# Side-chain preferences of an antibody Fv against a nuclear transport factor 2 family protein

The target is a nuclear transport factor 2 family protein from *Flavobacterium*.

Target sequence: MKSSDTKESSIRAVLTNYFNGIYNGDVPLLQSVFYSQAIIGFDLSGETHFKTLNQYLEGVKNRKSPKELGEEFKMKIISLEIINNTAMAKVQVPIFEYDYYDFLSLIVVDGKWVISNKLASKVN

Starting Fv, numbered sequentially along each chain: VH: QVQLVQSGAEVKKPGASVKVSCKASGYTFDLYYIHWVRQAPGQGLEWMGYISFRSGKTEYNQKFKDRVTMTRDTSTSTVYMELSSLRSEDTAVYYCAREDVLNIKGMYWGQGTLVTVSS VL: DVVMTQSPLSLPVTLGQPASISCRSSQSLLYTNGNNVLHWFQQRPGQSPRRLIYKASNRDSGVPDRFSGSGSGTDFTLKISRVEAEDVGVYYCSQDYYGRWTFGGGTKVEIK

This is the structural model for those sequences.
């Protein structure tokens, strides 16, 4: 397996855990895919909101999950670009009757790929 | 602050329809479900279904699916539940309940609407 | 098609004493994320229902700490550590599988 294939496999595993964490409302799983000081931004119909990772995870804990609502799992990776030990992913996260697109920045920390930044936008 | 106010009591004959309203006030966002739960005299709680206020998506209890219709009017923040082909066993108090998706502690109940079906 | 079975149907209690109500579901309510989608409601005489406990063990806003929920999977318990006069009413367990609610038959709590 080539080094770039190993990086891509590792990043796709992180993104799969990210999707499953959101879908199931699995806070420990979501926490595991993020850098502890990750910056999380939301564009909610033209209003910008920033949260720390802890604030984001508290919101996940205090809401119903897409699975609990019986939503179909429709999350997918749109694109992934890797440069050395950094990466950018565009993903689609259709949840809560909204169609979200996320830009995710990833980096290696202590030998492990983690999400360092999330920018999510609600698309009409 | 969030309040659900339902329409007043109704007396209906068998075979008629009833339409109960549930108006929300004090609302701060649009992603919530309105559930309808009924309670026949001296009986327990029976879930009838829900409507998503934002999208209008509905989910009905199979028992009522052929007789129940839920709609919403976003301009007045009002949800309606219509039950057709009424029978005497439909005599009950009908409650609306609001479930906020993004805040699990956001559950509020209307005061209930008595529907009496008698000949 | 989840069936929720409560016991007892009637629970006379002495003021200040503990009360315990059981709920059994026909299917496991434990999701893979570790949550039990089992909830408890209280209905005081002449009033609308009120949720007391969500996800088996979490008290809802404004619920006194004398109310506690426990259990996992198929067997759940609501406890009132010291019953007060205002606790008279009917208690229901429920589940909300895929947004669909199912209620138990209810347990009437009254002061003897």
């Amino acid at each position: 397996m080539k080094s770039s294939d190993t990086k891509e496999s590792s990043i796709r595993a992180v993104l799969t855990n990210y999707f499953n964490g959101i879908y199931n409302g699995d806070v420990p799983l979501l926490q595991s895919v993020f850098y502890s000081q990750a910056i999380i931004g939301f564009d909610l119909s033209g209003e910008t909101h920033f949260k720390t990772l802890n604030q984001y995870l508290e919101g996940v804990k205090n809401r119903k999950s897409p699975k609990e609502l019986g939503e179909e799992f429709k999350m997918k990776i749109i694109s992934l670009e890797i440069i050395n030990n950094t990466a950018m992913a565009k993903v689609q996260v259709p949840i809560f009757e909204y169609d979200y697109y996320d830009f995710l920045s990833l980096i290696v920390v202590d030998g492990k790929w983690v999400i360092s930044n999330k920018l999510a936008s609600k698309v009409n | 602050q969030v309040q659900l106010v339902q329409s007043g009591a109704e007396v209906k004959k068998p075979g008629a329809s009833v339409k109960v309203s549930c108006k929300a006030s004090g609302y701060t966002f649009d992603l919530y479900y309105i559930h309808w739960v009924r309670q026949a005299p001296g009986q327990g709680l029976e879930w009838m279904g829900y409507i998503s206020f934002r999208s209008g998506k509905t989910e009905y209890n199979q028992k009522f699916k052929d007789r129940v219709t839920m709609t919403r009017d976003t301009s007045t923040s009002t949800v309606y539940m219509e039950l057709s082909s009424l029978r005497s066993e439909d005599t009950a108090v009908y409650y609306c309940a609001r479930e906020d998706v993004l805040n699990i502690k956001g559950m509020y109940w209307g005061q209930g609407t008595l529907v009496t079906v008698s000949s | 098609d989840v069936v929720m079975t409560q016991s007892p149907l009637s629970l006379p209690v002495t003021l200040g004493q503990p009360a315990s109500i059981s709920c059994r579901s026909s299917q496991s309510l434990l999701y893979t994320n570790g949550n039990n989608v089992l909830h408890w409601f209280q209905q005081r005489p002449g009033q609308s229902p009120r949720r007391l406990i969500y996800k088996a063990s979490n008290r809802d806003s404004g619920v006194p700490d004398r109310f506690s929920g426990s259990g996992s999977g198929t067997d759940f318990t609501l406890k009132i550590s010291r019953v007060e006069a205002e606790d008279v009413g009917v208690y229901y367990c429920s589940q909300d599988y895929y947004g669909r609610w199912t209620f138990g038959g209810g347990t009437k709590v009254e002061i003897k």

All structures and effects on binding described here come from computational prediction, and none has been measured in a laboratory.

## The VH loops and the target's aromatic patch

The first trial is VH Arg54Lys, in CDR-H2. The arginine forms a salt bridge with target Glu97, lies against Glu97 and Tyr98, and hydrogen-bonds to Tyr98 and the backbones of Phe96 and Glu97. Predicted binding is essentially unchanged, so the starting design remains the incumbent, the best design so far. Lysine keeps the packing and the bond to the Glu97 backbone, which suggests that the salt bridge and other hydrogen bonds add little net benefit.

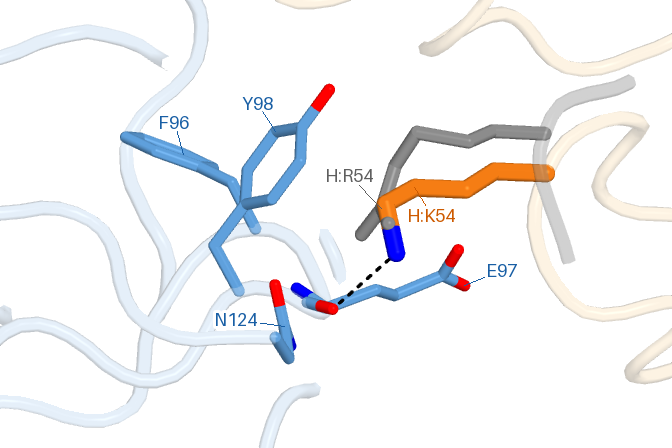
VH Arg54Lys beside target Phe96, Glu97, Tyr98 and Asn124, with the old side chain in gray, the new one in orange and target residues in blue. Each close-up shows one of several predicted models, with close polar atoms joined by dashes; the text goes by what most predictions agree on, which may be fewer bonds.

VH Asp30Glu lengthens a CDR-H1 side chain that hydrogen-bonds to target Tyr98. The substitution is predicted to leave binding about the same and is not retained. Glutamate finds no lasting partner on the target, so the original bond is probably dispensable.

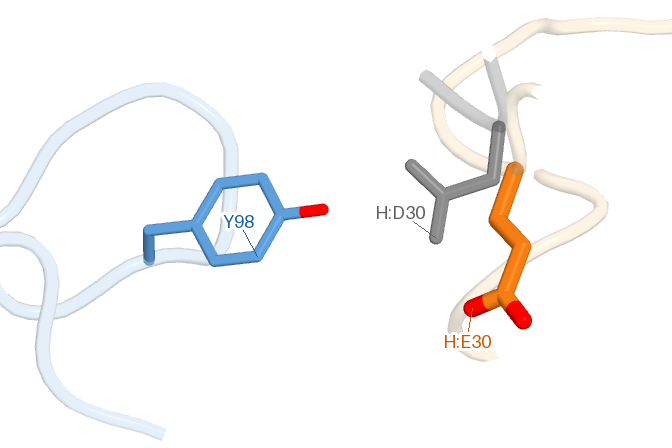
VH Asp30Glu near target Tyr98.

In CDR-H3, VH Leu102Tyr replaces a leucine that rests on target Phe96. This is predicted to strengthen binding, and the variant becomes the incumbent. Tyrosine preserves the Phe96 contact and adds a hydrogen bond to target Tyr100, while VH Arg54 gains one to target Asn124. A ring tipped with a hydroxyl seems well suited to a patch that offers both aromatic surface and a polar partner.

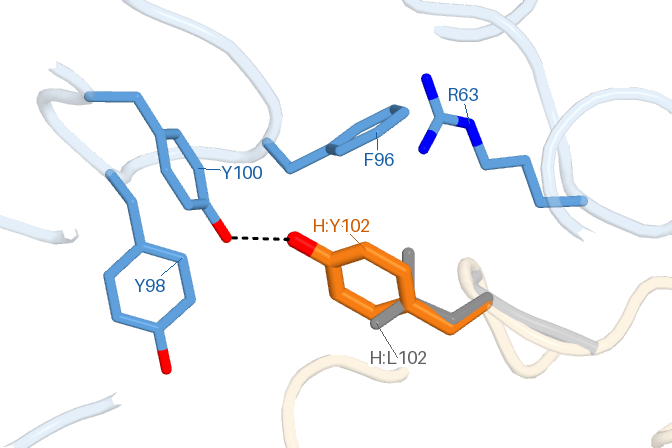
VH Leu102Tyr with target Arg63, Phe96, Tyr98 and Tyr100.

The next trial is VH Ser52Asp + VL Tyr98Ile. The CDR-H2 serine hydrogen-bonds to target Glu97, and the CDR-L3 tyrosine lies against target Gly70. Together the substitutions are predicted to weaken binding, and both are discarded. Isoleucine still meets Gly70, but aspartate puts a negative charge beside Glu97 in place of the hydrogen bond. Repulsion is a plausible cause, although the trial does not separate the two changes.

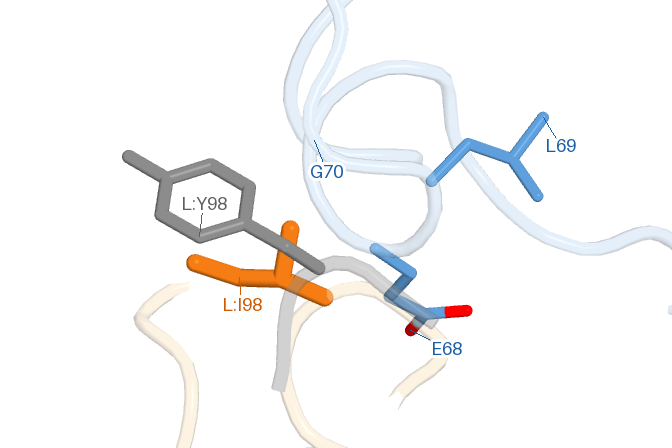
VL Tyr98Ile alongside target Glu68, Leu69 and Gly70.

VH Tyr102Ile removes the ring that contacts target Phe96 and bonds to Tyr100. Weaker binding is predicted, so the tyrosine stays. Isoleucine touches Phe96 but, like the original leucine, has no side-chain group that can bond to Tyr100. Both aliphatic residues fall short of tyrosine, suggesting that its ring, its hydroxyl or both supply the advantage.

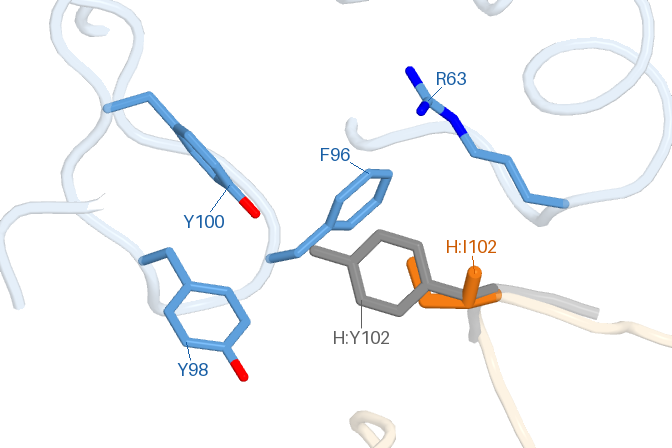
VH Tyr102Ile with target Arg63, Phe96, Tyr98 and Tyr100.

## Around target Glu68 and Leu69

VL Gly99Ala adds a methyl group in CDR-L3, where the incumbent's glycine only grazes target Glu68. The change is predicted to strengthen binding and joins VH Tyr102 in the incumbent. Alanine packs against target Leu69, and the backbones of VL Ala99 and VL Tyr98 both hydrogen-bond to that of target Glu68. In CDR-L1, VL Tyr31 gains a bond to the target Lys67 backbone and VL Thr32 gains one to target Asn24. The methyl probably fills a small space while restricting the loop to a shape that favors backbone pairing.

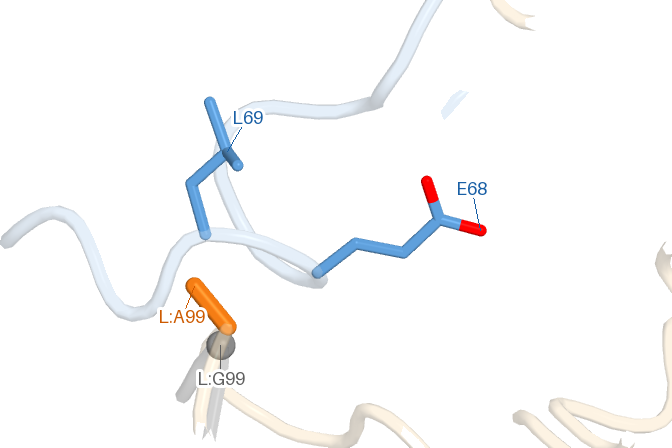
VL Gly99Ala next to target Glu68 and Leu69.

VH Leu31Val + VH Tyr33Trp alters two CDR-H1 residues: the leucine contacts target Phe96 and Glu97, and the tyrosine contacts target Leu69. The pair is predicted to weaken binding greatly and is dropped. Valine now lies against target Tyr98 and tryptophan still meets Leu69, but the two recently gained CDR-L1 hydrogen bonds disappear. The bulkier indole may shift how the Fv sits, though this trial alone cannot assign the loss to either substitution.

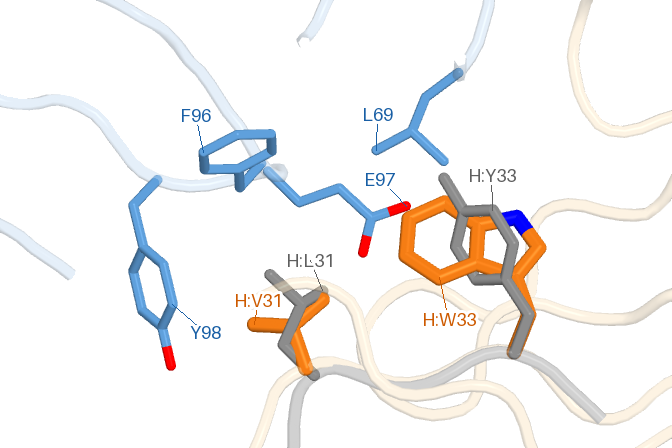
VH Leu31Val + VH Tyr33Trp with target Leu69, Phe96, Glu97 and Tyr98.

VL Val37Leu extends a CDR-L1 residue that scarcely reaches target Glu68. The prediction shows no appreciable change in binding, and valine is kept. Leucine does pack against Glu68, while VL Tyr31 loses its bond to the target Lys67 backbone. Extra nonpolar contact with a charged residue appears to be worth little here.

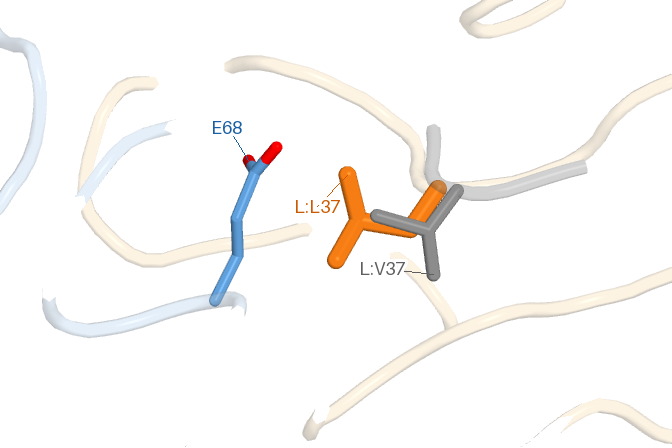
VL Val37Leu beside target Glu68.

VH Leu31Val + VH Tyr33Leu again replaces the leucine on target Phe96 and Glu97 and the tyrosine on target Leu69. Binding is predicted to stay about level, and the incumbent stands. Valine again moves to target Tyr98, while the new leucine only brushes Leu69. Because the two paired trials differ only at VH position 33, the earlier large loss points to tryptophan, at least alongside VH Val31.

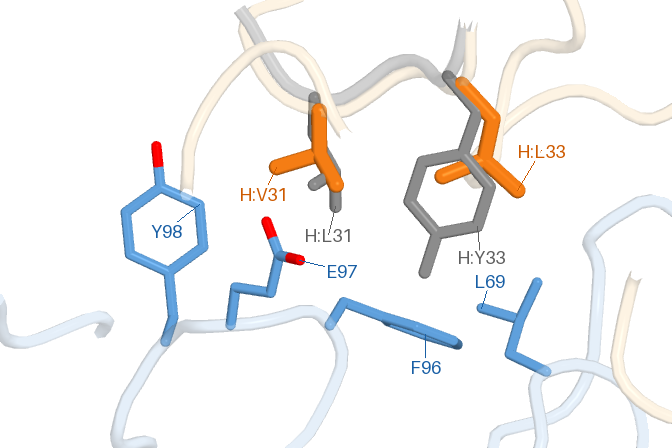
VH Leu31Val + VH Tyr33Leu with target Leu69, Phe96, Glu97 and Tyr98.

VH Tyr33Ser, made alone, exchanges the ring that meets target Leu69 for a small polar side chain. It is predicted to weaken binding sharply and is rejected. Serine makes no stable target contact, VH Leu31 leaves target Glu97, and the same two CDR-L1 bonds are lost. Since leucine is tolerated with little direct contact, this position may need moderate hydrophobic bulk as much to support neighboring loops as to cover Leu69.

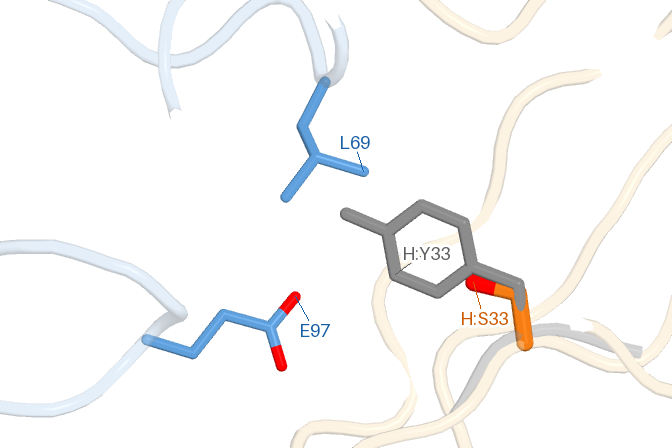
VH Tyr33Ser near target Leu69 and Glu97.

## CDR-H3 along target Asn62 to Lys64

VH Ile104Met changes a residue that packs against target Asn62 and Lys64 and shares a backbone hydrogen bond with Asn62. Predicted binding weakens, so isoleucine remains. Methionine keeps all these interactions and also reaches target Arg63, so its own contacts do not explain the result. The branched, less flexible isoleucine may hold the loop better, which would fit the loss of contacts at VH Leu31 and VL Tyr31.

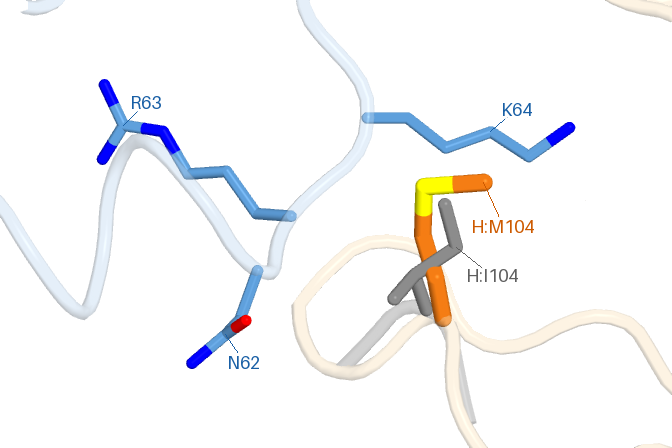
VH Ile104Met against target Asn62, Arg63 and Lys64.

VH Ile104His places a polar ring at the same site on target Asn62 and Lys64. Much weaker binding is predicted, and the incumbent is unchanged. Histidine makes only marginal contact with either residue and loses the backbone bond, while the salt bridge from VL Lys55 to target Glu68 also disappears. The flat, polar imidazole probably cannot settle where a compact aliphatic side chain fits.

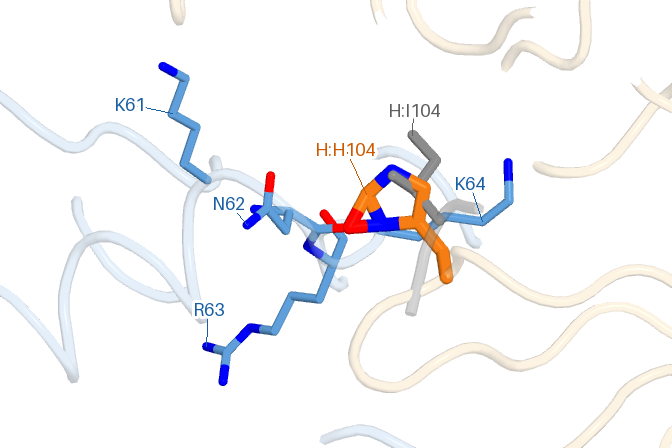
VH Ile104His with target Lys61, Asn62, Arg63 and Lys64.

## The VL loops and the VH periphery

VL Val37Tyr introduces an aromatic residue where valine lightly touches target Glu68. The substitution is predicted to weaken binding substantially and is set aside. Tyrosine packs against target Lys67 and Glu68 and hydrogen-bonds to the latter. However, VL Tyr31 trades its packing on Glu68 for contact with target Asn24, and VH Tyr102 loses its bond to target Tyr100. The site apparently has room for leucine, whereas a ring gains its contacts by displacing more useful ones.

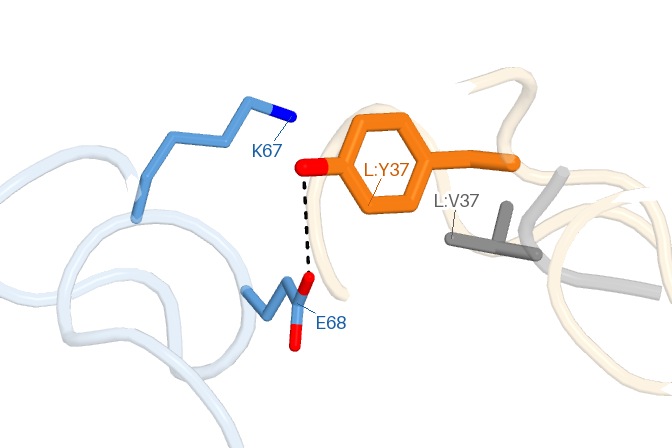
VL Val37Tyr beside target Lys67 and Glu68.

VH Tyr50Trp + VL Tyr31Leu replaces two tyrosines. The first, in CDR-H2, skims target Leu69, and the second packs against target Lys67 and Glu68 and bonds to both backbones. The predicted effect on binding is neutral, and neither change is carried forward. Tryptophan has no persistent target contact, while leucine keeps only the packing on Glu68. Unless the two changes offset each other, the hydrogen bonds of VL Tyr31 appear to be optional.

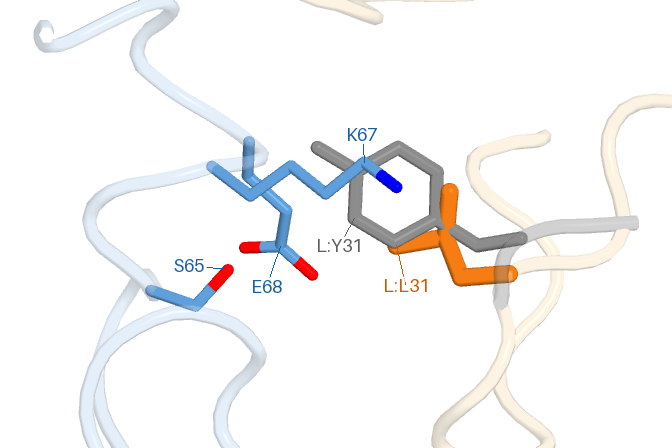
VL Tyr31Leu with target Ser65, Lys67 and Glu68.

In VH Phe29Lys + VL Tyr98Asn, the CDR-H1 phenylalanine has no consistent target contact, while the CDR-L3 tyrosine lies on target Gly70 and pairs its backbone with that of target Glu68. The combination is predicted to strengthen binding and becomes the incumbent. Asparagine preserves both interactions, lysine just reaches target Glu47 and Tyr98, and the bonds from VL Tyr31 to target Lys67 and from VL Thr32 to target Asn24 are lost. These contacts do not account for the gain. Attraction between the lysine and Glu47 may contribute, but neither substitution is tested alone.

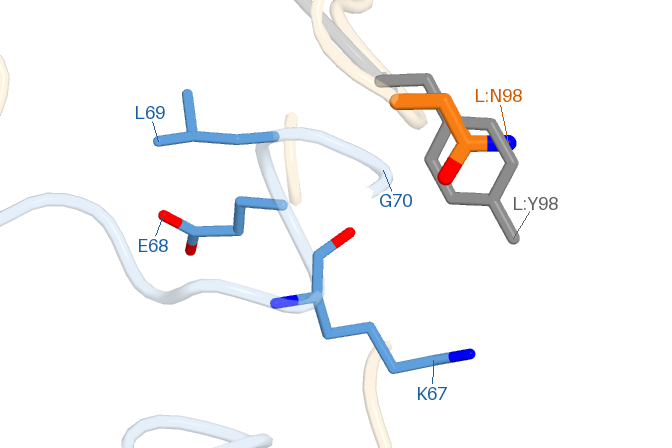
VL Tyr98Asn alongside target Lys67, Glu68, Leu69 and Gly70.

## The interface as a whole

The best design overall carries VH Phe29Lys + VH Leu102Tyr + VL Tyr98Asn + VL Gly99Ala. It is predicted to bind far more strongly than the starting Fv, and its interface is modelled with confidence.

Final Fv: VH: QVQLVQSGAEVKKPGASVKVSCKASGYTKDLYYIHWVRQAPGQGLEWMGYISFRSGKTEYNQKFKDRVTMTRDTSTSTVYMELSSLRSEDTAVYYCAREDVYNIKGMYWGQGTLVTVSS VL: DVVMTQSPLSLPVTLGQPASISCRSSQSLLYTNGNNVLHWFQQRPGQSPRRLIYKASNRDSGVPDRFSGSGSGTDFTLKISRVEAEDVGVYYCSQDYNARWTFGGGTKVEIK

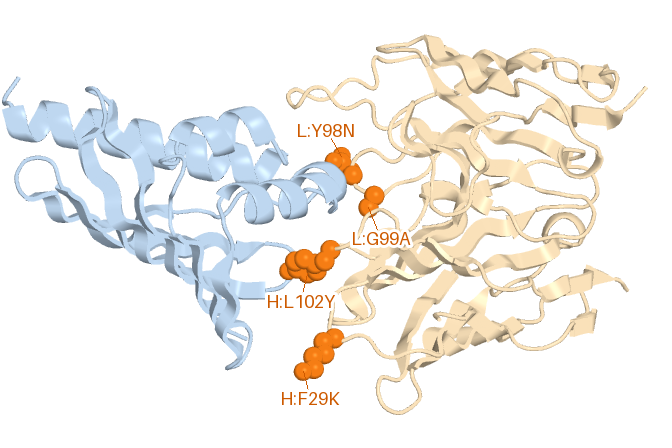
The final complex, with the target in pale blue, the Fv in pale orange and side chains that differ from the start as orange spheres.

The predictions favor a binder that covers target Phe96 and Leu69 and pairs with the backbone at target Asn62, Lys64 and Glu68. CDR-H3 does much of this, with VH Val101 on both hydrophobic residues, tyrosine at VH 102 spanning target Phe96 and Tyr100, and compact isoleucine at VH 104. Target Leu69 is well served by alanine at VL 99 and tyrosine at VH 33, where leucine is tolerated alongside VH Val31. Lysine at VH 29 and asparagine at VL 98 are favored as a pair.

Polar contacts surround this core. VH Ser52 and VH Ser55 hydrogen-bond to target Glu97, VH Glu99 and VL Asp96 form salt bridges with target Lys64, and VL Lys55 forms one with target Glu68, although of these binder positions only VH 52 is varied.

The predictions argue against a very small or very large residue at VH 33, leucine or isoleucine at VH 102, methionine or histidine at VH 104, tyrosine at VL 37 and, less certainly, a negative charge beside target Glu97. Added contacts alone do not ensure stronger predicted binding, and the favored side chains are those that fit while leaving the central packing and backbone pairing intact.